Client: The surface my antibody Fv covers is a patch of helices and adjoining loops on a carboxymuconolactone decarboxylase-like domain-containing protein from Rhizodiscina lignyota.

The target is: MRLEYTPPNAEDYPPDVQPLVKEITAQRATKGVPLGPLYQTLLISPTFAEPWYRFMQTVRYNSAVPTVYRELSMCRVGAINGAAYEWAHHCPLMIKAGVSEEGAETVRTAARGEAGEGRGLTKEQWTVLRYCDAVSDLKVDDKIFSEMKDLFEGDDKKCLELTMTITSYNAVARFLRAVDVAEMQHVEVGKGTIQHL

The starting Fv is: VH: EVQLVESGGGLVKPGGSLRLSCAASGYTISKYLTHWVRQAPGKGLEWIGYINAEDGYTHYNEKFKTRFTISVDKAKNSAYLQMNSLRAEDTAVYYCTRFSIDIAIADYWGQGTLVTVSS VL: DIQMTQSPSSLSASVGDRVTITCRASEDVIIYVAWYQQKPGKVPKLLIYDASNLFTGVPSRFSGTGSGTDYTLTISSLQPEDVATYFCQQDYLYPFTFGQGTKLEIK

The two are predicted to dock like this:
């Protein structure tokens, strides 16, 4: 960790920051759990932490993109950036949404720009993976964008929101690595099993 | 209007086999997962498994994996549950459900079909 | 497997009452709990998904809350047509599992 963490508990923050901290911790599955290292870092600047939090809430919970494609793209960004915590959280949701166990292994392990049929993935799921890689590698061309757009039957809102999902998750992964946030170092990306904690 | 209609239930002896059908209407089955769920008399609901009609991928509750098989006929817009080596504890109402990949939940259920396994 | 424990198993209330049904998961299911209504002789119907999202066409008197292991379905003002058995389901991890059900009756 290259910065100094802020406190994990809301009561140790200035009174004007405490409502934001309480809101962020209320989104945890288990109430009363302290802030994780990501938000203990972001809250060095509450001014940046609040719009970041609200934007990521929108990406995760207020999107017209089908859940299967949104979770697959989040998993793929996690896999290619070595973000084991993001993988561990999103992999079960991708499988719940109907990605096969073999398909999930392909999402974890496929080479970037891999040709062929995306073993275990449907044609649509494989297209999403390929688009995710192209966005992440700055290699989107008219062909791959058109394939993704056809998946959504030309719906520009879904196309935009998928693209924003991919770019925002790349931003998270790059931030965590740049600052060396310790939370990412304690969770391994899955190795032939779909779920680890 | 979205509808699922199960059929093929009835009385069968222990060790027998039965094939249930799930006829979907008002939507294209290949755009969704189809799940099977059962409810034994006086008991809770139990998830059996699903099929993705797009590629034929199936996922089963390990409890049923060796005896039950889910399949699909895209041309008939229908899914099937083949049940083999039936036991008395397999007596239940069997439901098929539409599982939306958009919101990742079963949003519509069929009426159910009763399977009775008795000597 | 994740066990879902529903409470109470049965409930009797008057029209206009606030009704609360609870569901507890044996492990953390984040928010991935759905609620279903099954009227006598009818198919199960989705009411709530992801703990708190009201499914299309469901009356606004139904609401859901919860995260982690503890979840609640609330009917703010009970109506005669709400007589049914109510089920919770976790849909986080396979195999998906259901609560035992809560039978709701009108006094």
């Amino acid at each position: 960790m290259r910065l100094e963490y802020t406190p994990p508990n809301a009561e140790d923050y200035p009174p004007d920051v405490q409502p934001l901290v309480k809101e962020i911790t209320a989104q945890r599955a288990t109430k009363g759990v302290p802030l994780g290292p990501l938000y203990q870092t972001l809250l060095i600047s509450p001014t940046f932490a609040e719009p970041w939090y609200r934007f990521m809430q929108t990406v995760r919970y207020n999107s017209a993109v089908p859940t299967v494609y949104r979770e697959l793209s989040m998993c793929r960004v996690g896999a290619i950036n070595g973000a084991a915590y993001e993988w561990a959280h999103h992999c079960p949701l991708m499988i719940k949404a109907g990605v096969s166990e073999e398909g999930a292994e392909t999402v974890r392990t496929a080479a970037r720009g891999e040709a062929g049929e995306g073993r275990g993935l449907t044609k649509e799921q494989w297209t999403v993976l390929r688009y995710c890689d192209a966005v992440s590698d700055l290699k989107v061309d008219d062909k791959i964008f058109s394939e993704m757009k056809d998946l959504f039957e030309g719906d520009d809102k879904k196309c935009l929101e998928l693209t924003m999902t991919i770019t925002s998750y790349n931003a998270v992964a790059r931030f965590l690595r740049a600052v060396d946030v310790a939370e990412m170092q304690h969770v391994e990306v899955g190795k032939g099993t779909i779920q680890h904690l | 209007e979205v509808q699922l209609v199960e059929s093929g239930g009835g009385l069968v002896k222990p060790g027998g086999s039965l094939r249930l059908s799930c006829a979907a209407s008002g939507y294209t089955i290949s755009k969704y997962l189809t799940h099977w769920v059962r409810q034994a008399p006086g008991k809770g609901l139990e998830w059996i498994g699903y099929i993705n009609a797009e590629d034929g991928y199936t996922h089963y509750n390990e409890k049923f994996k060796t005896r039950f098989t889910i399949s699909v006929d895209k041309a008939k817009n229908s899914a099937y549950l083949q049940m083999n080596s039936l036991r008395a504890e397999d007596t239940a109402v069997y439901y098929c459900t539409r599982f939306s990949i958009d919101i990742a939940i079963a949003d519509y259920w069929g009426q159910g079909t009763l399977v009775t396994v008795s000597s | 497997d994740i066990q879902m424990t529903q409470s109470p198993s049965s409930l009797s209330a008057s029209v206009g009452d606030r009704v609360t049904i609870t569901c507890r998961a044996s492990e953390d299911v984040i928010i991935y709990v759905a609620w279903y209504q099954q009227k006598p002789g009818k198919v199960p119907k989705l009411l709530i998904y992801d703990a708190s999202n009201l499914f299309t066409g469901v009356p606004s008197r139904f609401s859901g809350t919860g995260s982690g292991t503890d979840y609640t379905l609330t009917i703010s003002s009970l109506q005669p047509e709400d007589v049914a058995t109510y089920f919770c389901q976790q849909d986080y991890l396979y195999p998906f599992t259901f609560g035992q059900g809560t039978k709701l009756e009108i006094k």

What holds them together?

Consultant: Chiefly VH CDR-H3, lying along the target's Pro66 to Val68, and VL CDR-L3, against the target's helix from Pro92 to Ala97. Numbering is sequential along each chain, and residues without a VH or VL label are the target's. Every structure and every shift in binding here is computed, with no measurement to confirm it.

Client: What about leucine in place of VH Ile101, with histidine in place of VL Leu93?

Consultant: The isoleucine rests on Val68 and makes backbone hydrogen bonds to Thr67 and Val68; VL Leu93 meets Pro92. This variant ranks far worse, with no reliable pose. Either swap might spoil a close hydrophobic fit.

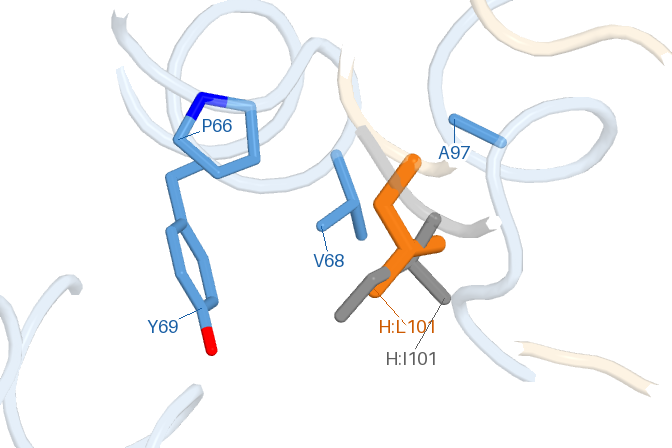
Leucine in place of VH Ile101 near Pro66, Val68 and Tyr69, with the old side chain gray, the new orange and the target blue. Here and below, any dashes link polar atoms that lie close in one sampled model; the text goes by what most predictions agree on, which may be fewer bonds.

Client: Asparagine in place of VH Asp55, and valine in place of VH Ile105?

Consultant: The aspartate grazes Thr122, and the isoleucine has no lasting contact. The pair ranks far worse and yields no dependable structure, which such marginal contacts don't explain.

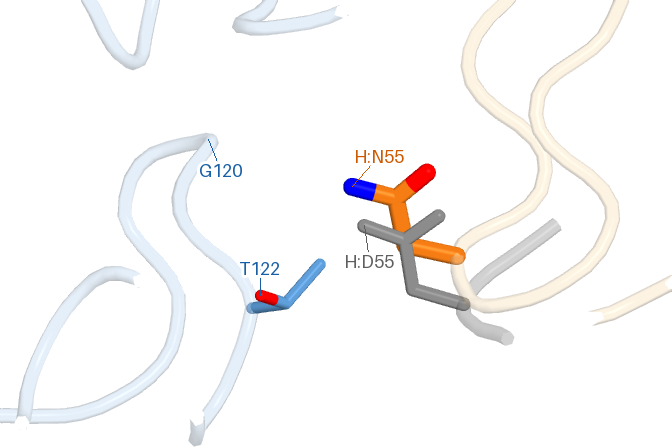
Asparagine in place of VH Asp55, beside Gly120 and Thr122.

Client: Threonine in place of VH Ala104, plus glutamine in place of VL Asp91?

Consultant: The alanine fits against Thr67 and Ala97, while the aspartate salt-bridges Lys96. The ranking is far worse, the placement uncertain. Crowding by threonine, loss of the charge pair, or both could be responsible.

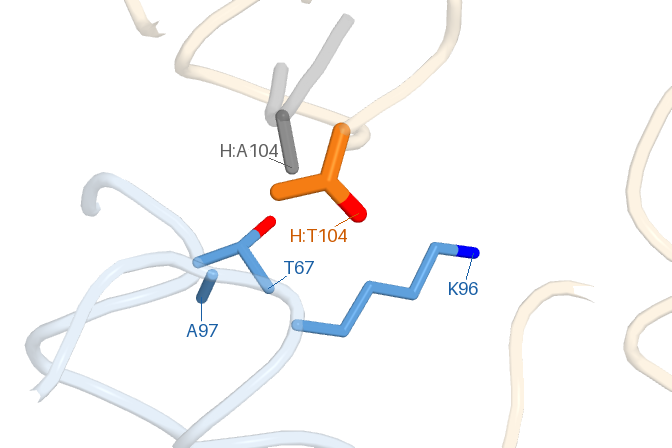
Threonine in place of VH Ala104, with Thr67, Lys96 and Ala97.

Client: Asparagine in place of VH Asp55 again, now with isoleucine in place of VH Ala106?

Consultant: The aspartate only brushes Thr122, and the alanine has no steady partner. This ranks better and becomes the incumbent. The asparagine settles against Thr122, while VL Asp91 loses its packing against Lys96. The isoleucine makes no regular contact but might brace CDR-H3; neither swap can take sole credit.

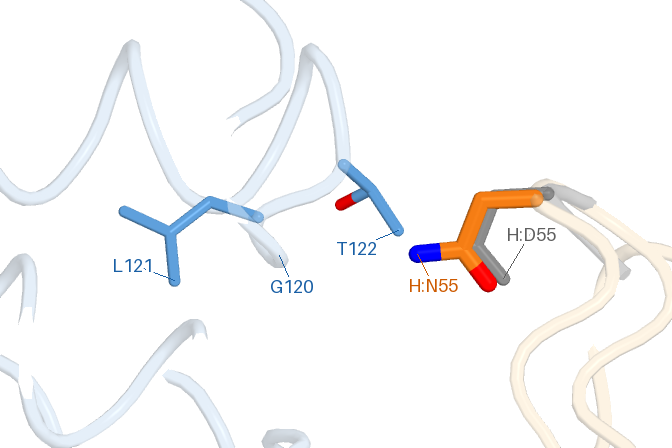
Asparagine in place of VH Asp55, near Gly120, Leu121 and Thr122.

Client: From there, aspartate back in place of VH Asn55, with valine in place of VH Ile105?

Consultant: The asparagine leans on Thr122; the isoleucine has no stable contact. The variant ranks better, so both swaps carry forward. Aspartate keeps the Thr122 contact and valine gains none, leaving the gain unexplained. Since this valine also appears in a much poorer variant, context seems to matter.

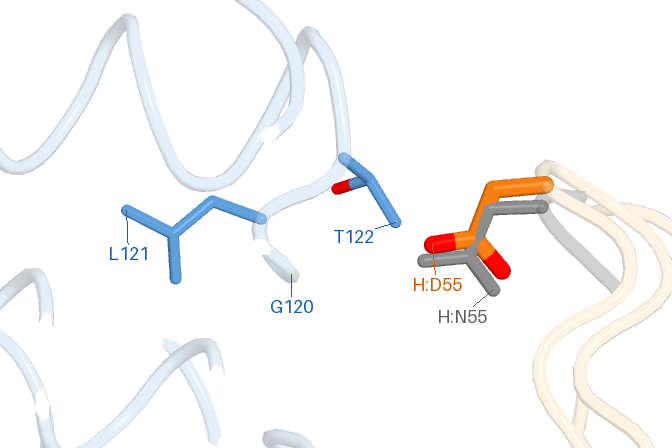
Aspartate in place of VH Asn55, near Gly120, Leu121 and Thr122.

Client: Leucine in place of VH Asn52, and tyrosine in place of VH Asp55?

Consultant: The asparagine skims Gly98 and Thr122, and the aspartate sits against Thr122. Together the swaps rank far worse. The Fv docks differently: both new residues meet Leu197, and the tyrosine also contacts Pro37, Ile194 and Gln195, hydrogen-bonding to the Gln195 backbone. These greasier side chains may suit the original polar edge poorly.

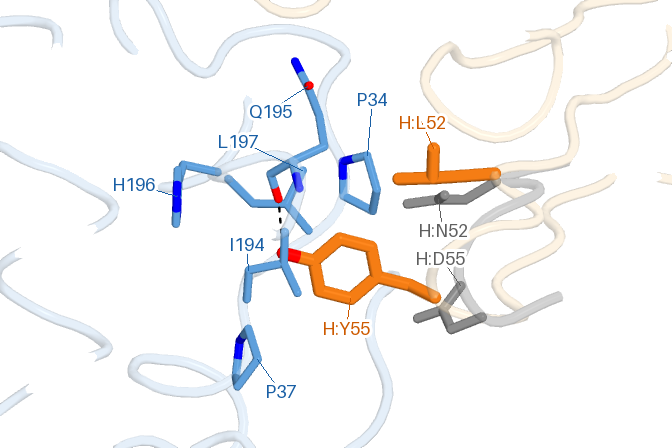
Leucine in place of VH Asn52 and tyrosine in place of VH Asp55 near Pro37, Ile194, Gln195 and Leu197, with the old binder overlaid on the new pose.

Client: Tyrosine in place of both VH His59 and VL Asp28?

Consultant: The histidine just reaches Glu101, and the aspartate hydrogen-bonds to Thr30. The ranking is about level, so the incumbent stays. VH Tyr59 gains packing and a hydrogen bond with Glu101, but VL Tyr28 loses Thr30, perhaps an even trade.

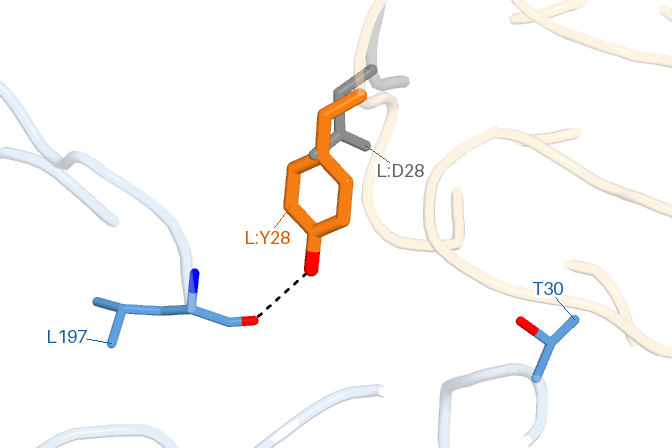
Tyrosine in place of VL Asp28, with Thr30 and Leu197.

Client: Lysine in place of VH Glu54, with tryptophan in place of VH Phe99?

Consultant: The glutamate lies near the like-charged Glu124, and the phenylalanine covers Ala97. This ranks far worse, and no clear pose emerges. Lysine should complement Glu124, so tryptophan's bulk is a suspect, though the two aren't separated.

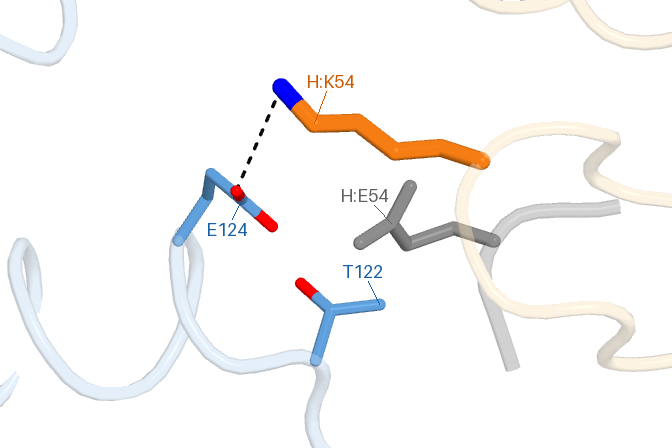
Lysine in place of VH Glu54, near Thr122 and Glu124.

Client: Serine in place of both VH Asn52 and VH Asp102?

Consultant: The asparagine lightly touches Gly98 and Thr122; the aspartate rests on Pro66 and hydrogen-bonds with Thr67 through backbone. The result ranks far worse. VH Ser102 keeps those contacts, and VH Ser52 loses only faint ones, so the interface hardly explains the drop.

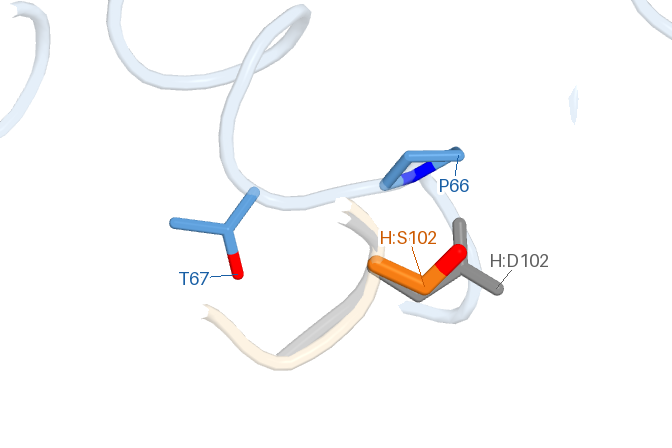
Serine in place of VH Asp102, beside Pro66 and Thr67.

Client: Proline in place of VL Tyr32, and glutamate in place of VL Tyr94?

Consultant: The first ring lies on Leu93 and Lys96; the second lies on Ile95 and Lys96 and hydrogen-bonds to the lysine's backbone. The variant ranks far worse, without a trustworthy pose. Removing both rings probably strips away much of the packing around that helix.

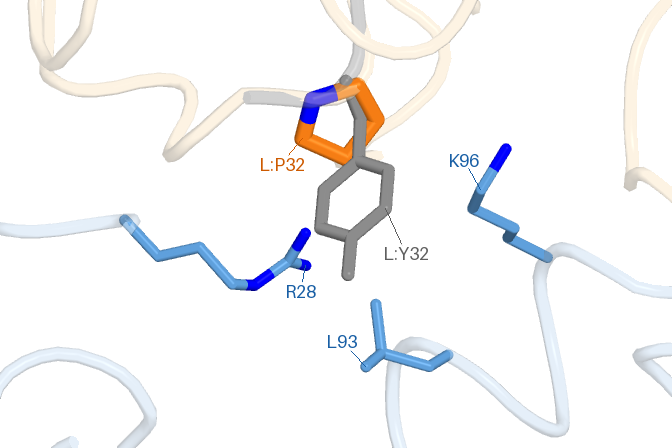
Proline in place of VL Tyr32 near Arg28, Leu93 and Lys96, overlaid on the earlier pose.

Client: Histidine in place of VH Tyr32, alone?

Consultant: That CDR-H1 tyrosine has no persistent target contact. The swap ranks better and joins the incumbent. Histidine has no such contact either, so the benefit is presumably indirect, perhaps through loop shape.

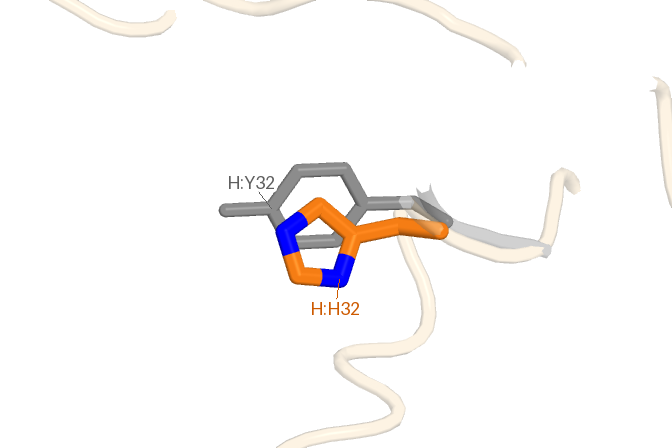
Histidine in place of VH Tyr32, with no target residue close enough to draw.

Client: Asparagine in place of VH Glu54?

Consultant: The glutamate presses on Thr122, close to Glu124. The ranking barely moves, and the incumbent stands. Asparagine keeps Thr122 and hydrogen-bonds to Glu124, which suggests that the like charges cost little.

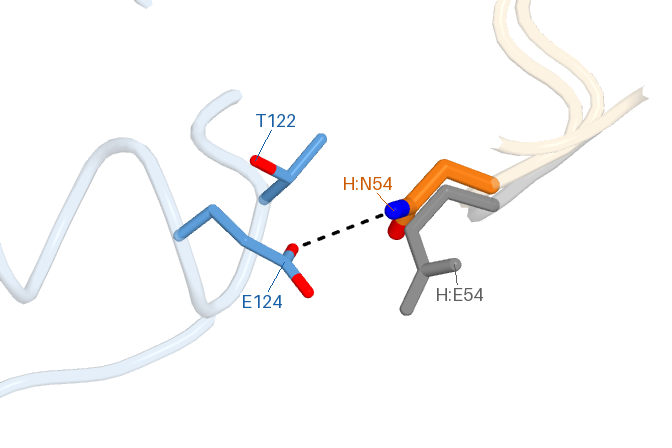
Asparagine in place of VH Glu54, with Thr122 and Glu124.

Client: Asparagine in place of VH Asp55, with arginine in place of VL Tyr94?

Consultant: The aspartate contacts Thr122, and the tyrosine holds Ile95 and Lys96. This one ranks far worse, its docking unresolved. Asparagine is tolerated in an earlier variant, so suspicion leans toward replacing the ring with a positive charge beside Lys96.

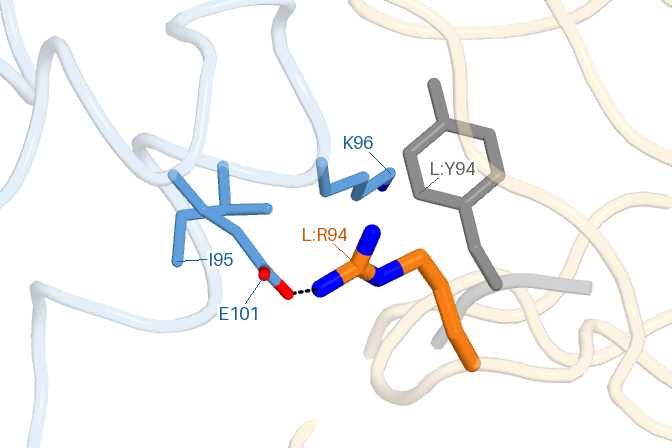
Arginine in place of VL Tyr94, near Ile95, Lys96 and Glu101.

Client: Glutamine in place of both VL Ile31 and VL Asn53?

Consultant: Neither consistently touches the target in the incumbent. The pair ranks worse. VL Gln31 grazes Ala26 and Gln27, while VL Gln53 finds no steady partner; the contacts offer no clear reason.

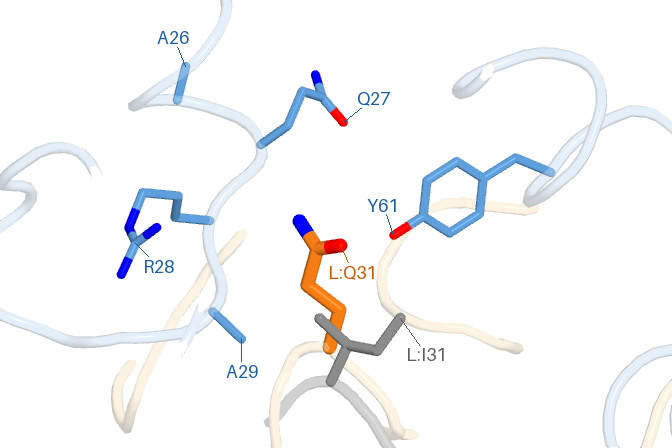
Glutamine in place of VL Ile31, near Ala26, Gln27 and Tyr61.

Client: Leucine in place of VL Ile30?

Consultant: The isoleucine brushes Ala29. The variant ranks about the same and isn't kept. Leucine skims Ala29 and His89, while VH Asp102 slips off Pro66. This fringe position seems to accept either shape.

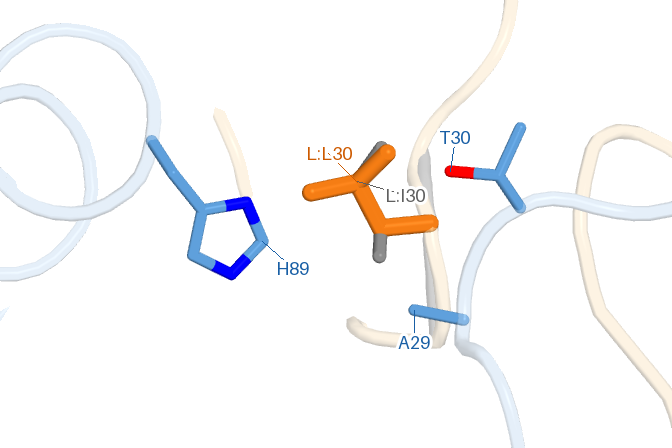
Leucine in place of VL Ile30, with Ala29, Thr30 and His89.

Client: Phenylalanine in place of VH Tyr57, and serine in place of VL Tyr32?

Consultant: The VH ring sits on Ser100, the VL ring on Leu93 and Lys96. These rank far worse, with no convincing pose. Losing the VL ring is the likelier cause, echoing the proline variant, though the missing VH hydroxyl could matter too.

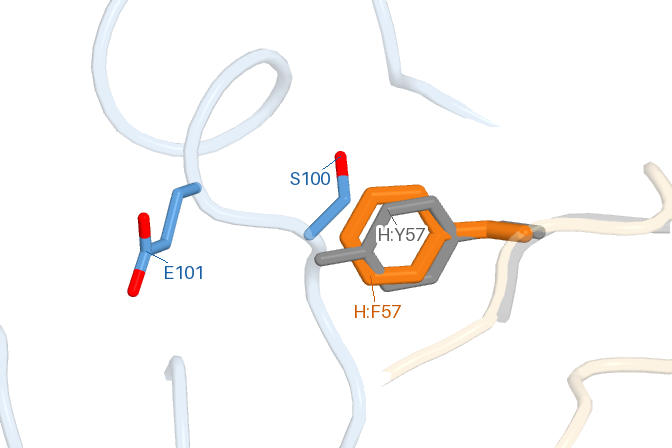
Phenylalanine in place of VH Tyr57 near Ser100 and Glu101, overlaid on the earlier pose.

Client: Lysine in place of VH Ile103, with asparagine in place of VL Asp50?

Consultant: The isoleucine scarcely reaches Thr67, and the aspartate has no regular contact. The ranking is essentially unchanged, so the incumbent remains. Lysine likewise grazes Thr67 and asparagine gains nothing, suggesting that both positions are peripheral.

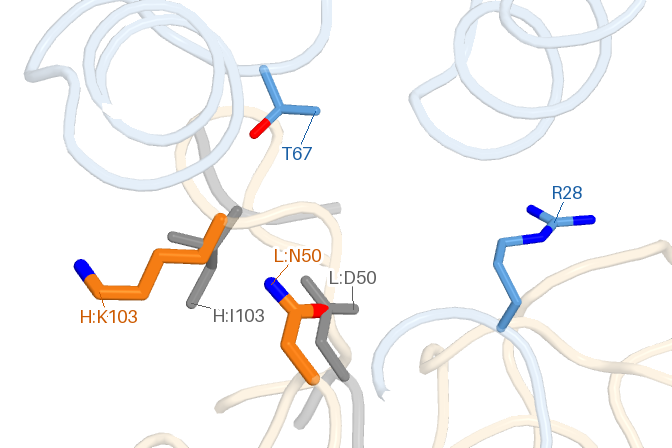
Lysine in place of VH Ile103 and asparagine in place of VL Asp50, with Arg28 and Thr67.

Client: Which design comes out best overall?

Consultant: The incumbent, with histidine in place of VH Tyr32, valine in place of VH Ile105 and isoleucine in place of VH Ala106. It ranks far better than the start in predicted binding, with a confidently modelled interface.

Its sequence is: VH: EVQLVESGGGLVKPGGSLRLSCAASGYTISKHLTHWVRQAPGKGLEWIGYINAEDGYTHYNEKFKTRFTISVDKAKNSAYLQMNSLRAEDTAVYYCTRFSIDIAVIDYWGQGTLVTVSS VL: DIQMTQSPSSLSASVGDRVTITCRASEDVIIYVAWYQQKPGKVPKLLIYDASNLFTGVPSRFSGTGSGTDYTLTISSLQPEDVATYFCQQDYLYPFTFGQGTKLEIK

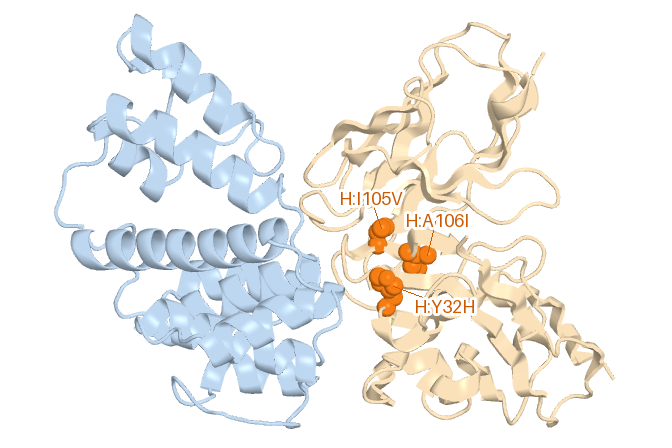
The final complex, with the target pale blue, the binder pale orange and side chains differing from the start as orange spheres.

Client: So what does this target want?

Consultant: The predictions favor surrounding Lys96 with an acid at VL Asp91 and aromatic rings at VL Tyr32, VL Tyr94 and VH Phe99, while VL Tyr92 covers Pro92 and Leu93. They favor VH Ile101 and VH Asp102 pairing through backbone with the Thr67 and Val68 stretch, and a small VH Ala104 against Ala97. At the edges, polar VH residues at 54 and 55 suit Thr122, VH Tyr57 covers Ser100, and VH Lys31 salt-bridges Glu153.

They disfavor removing those VL rings, neutralizing VL Asp91, adding bulk at VH 99 or 104, and replacing VH Asn52, although all that evidence comes from paired swaps. The lasting changes all lie at positions without steady target contact, so the predictions favor preserving the contacting core and tuning the loop residues around it.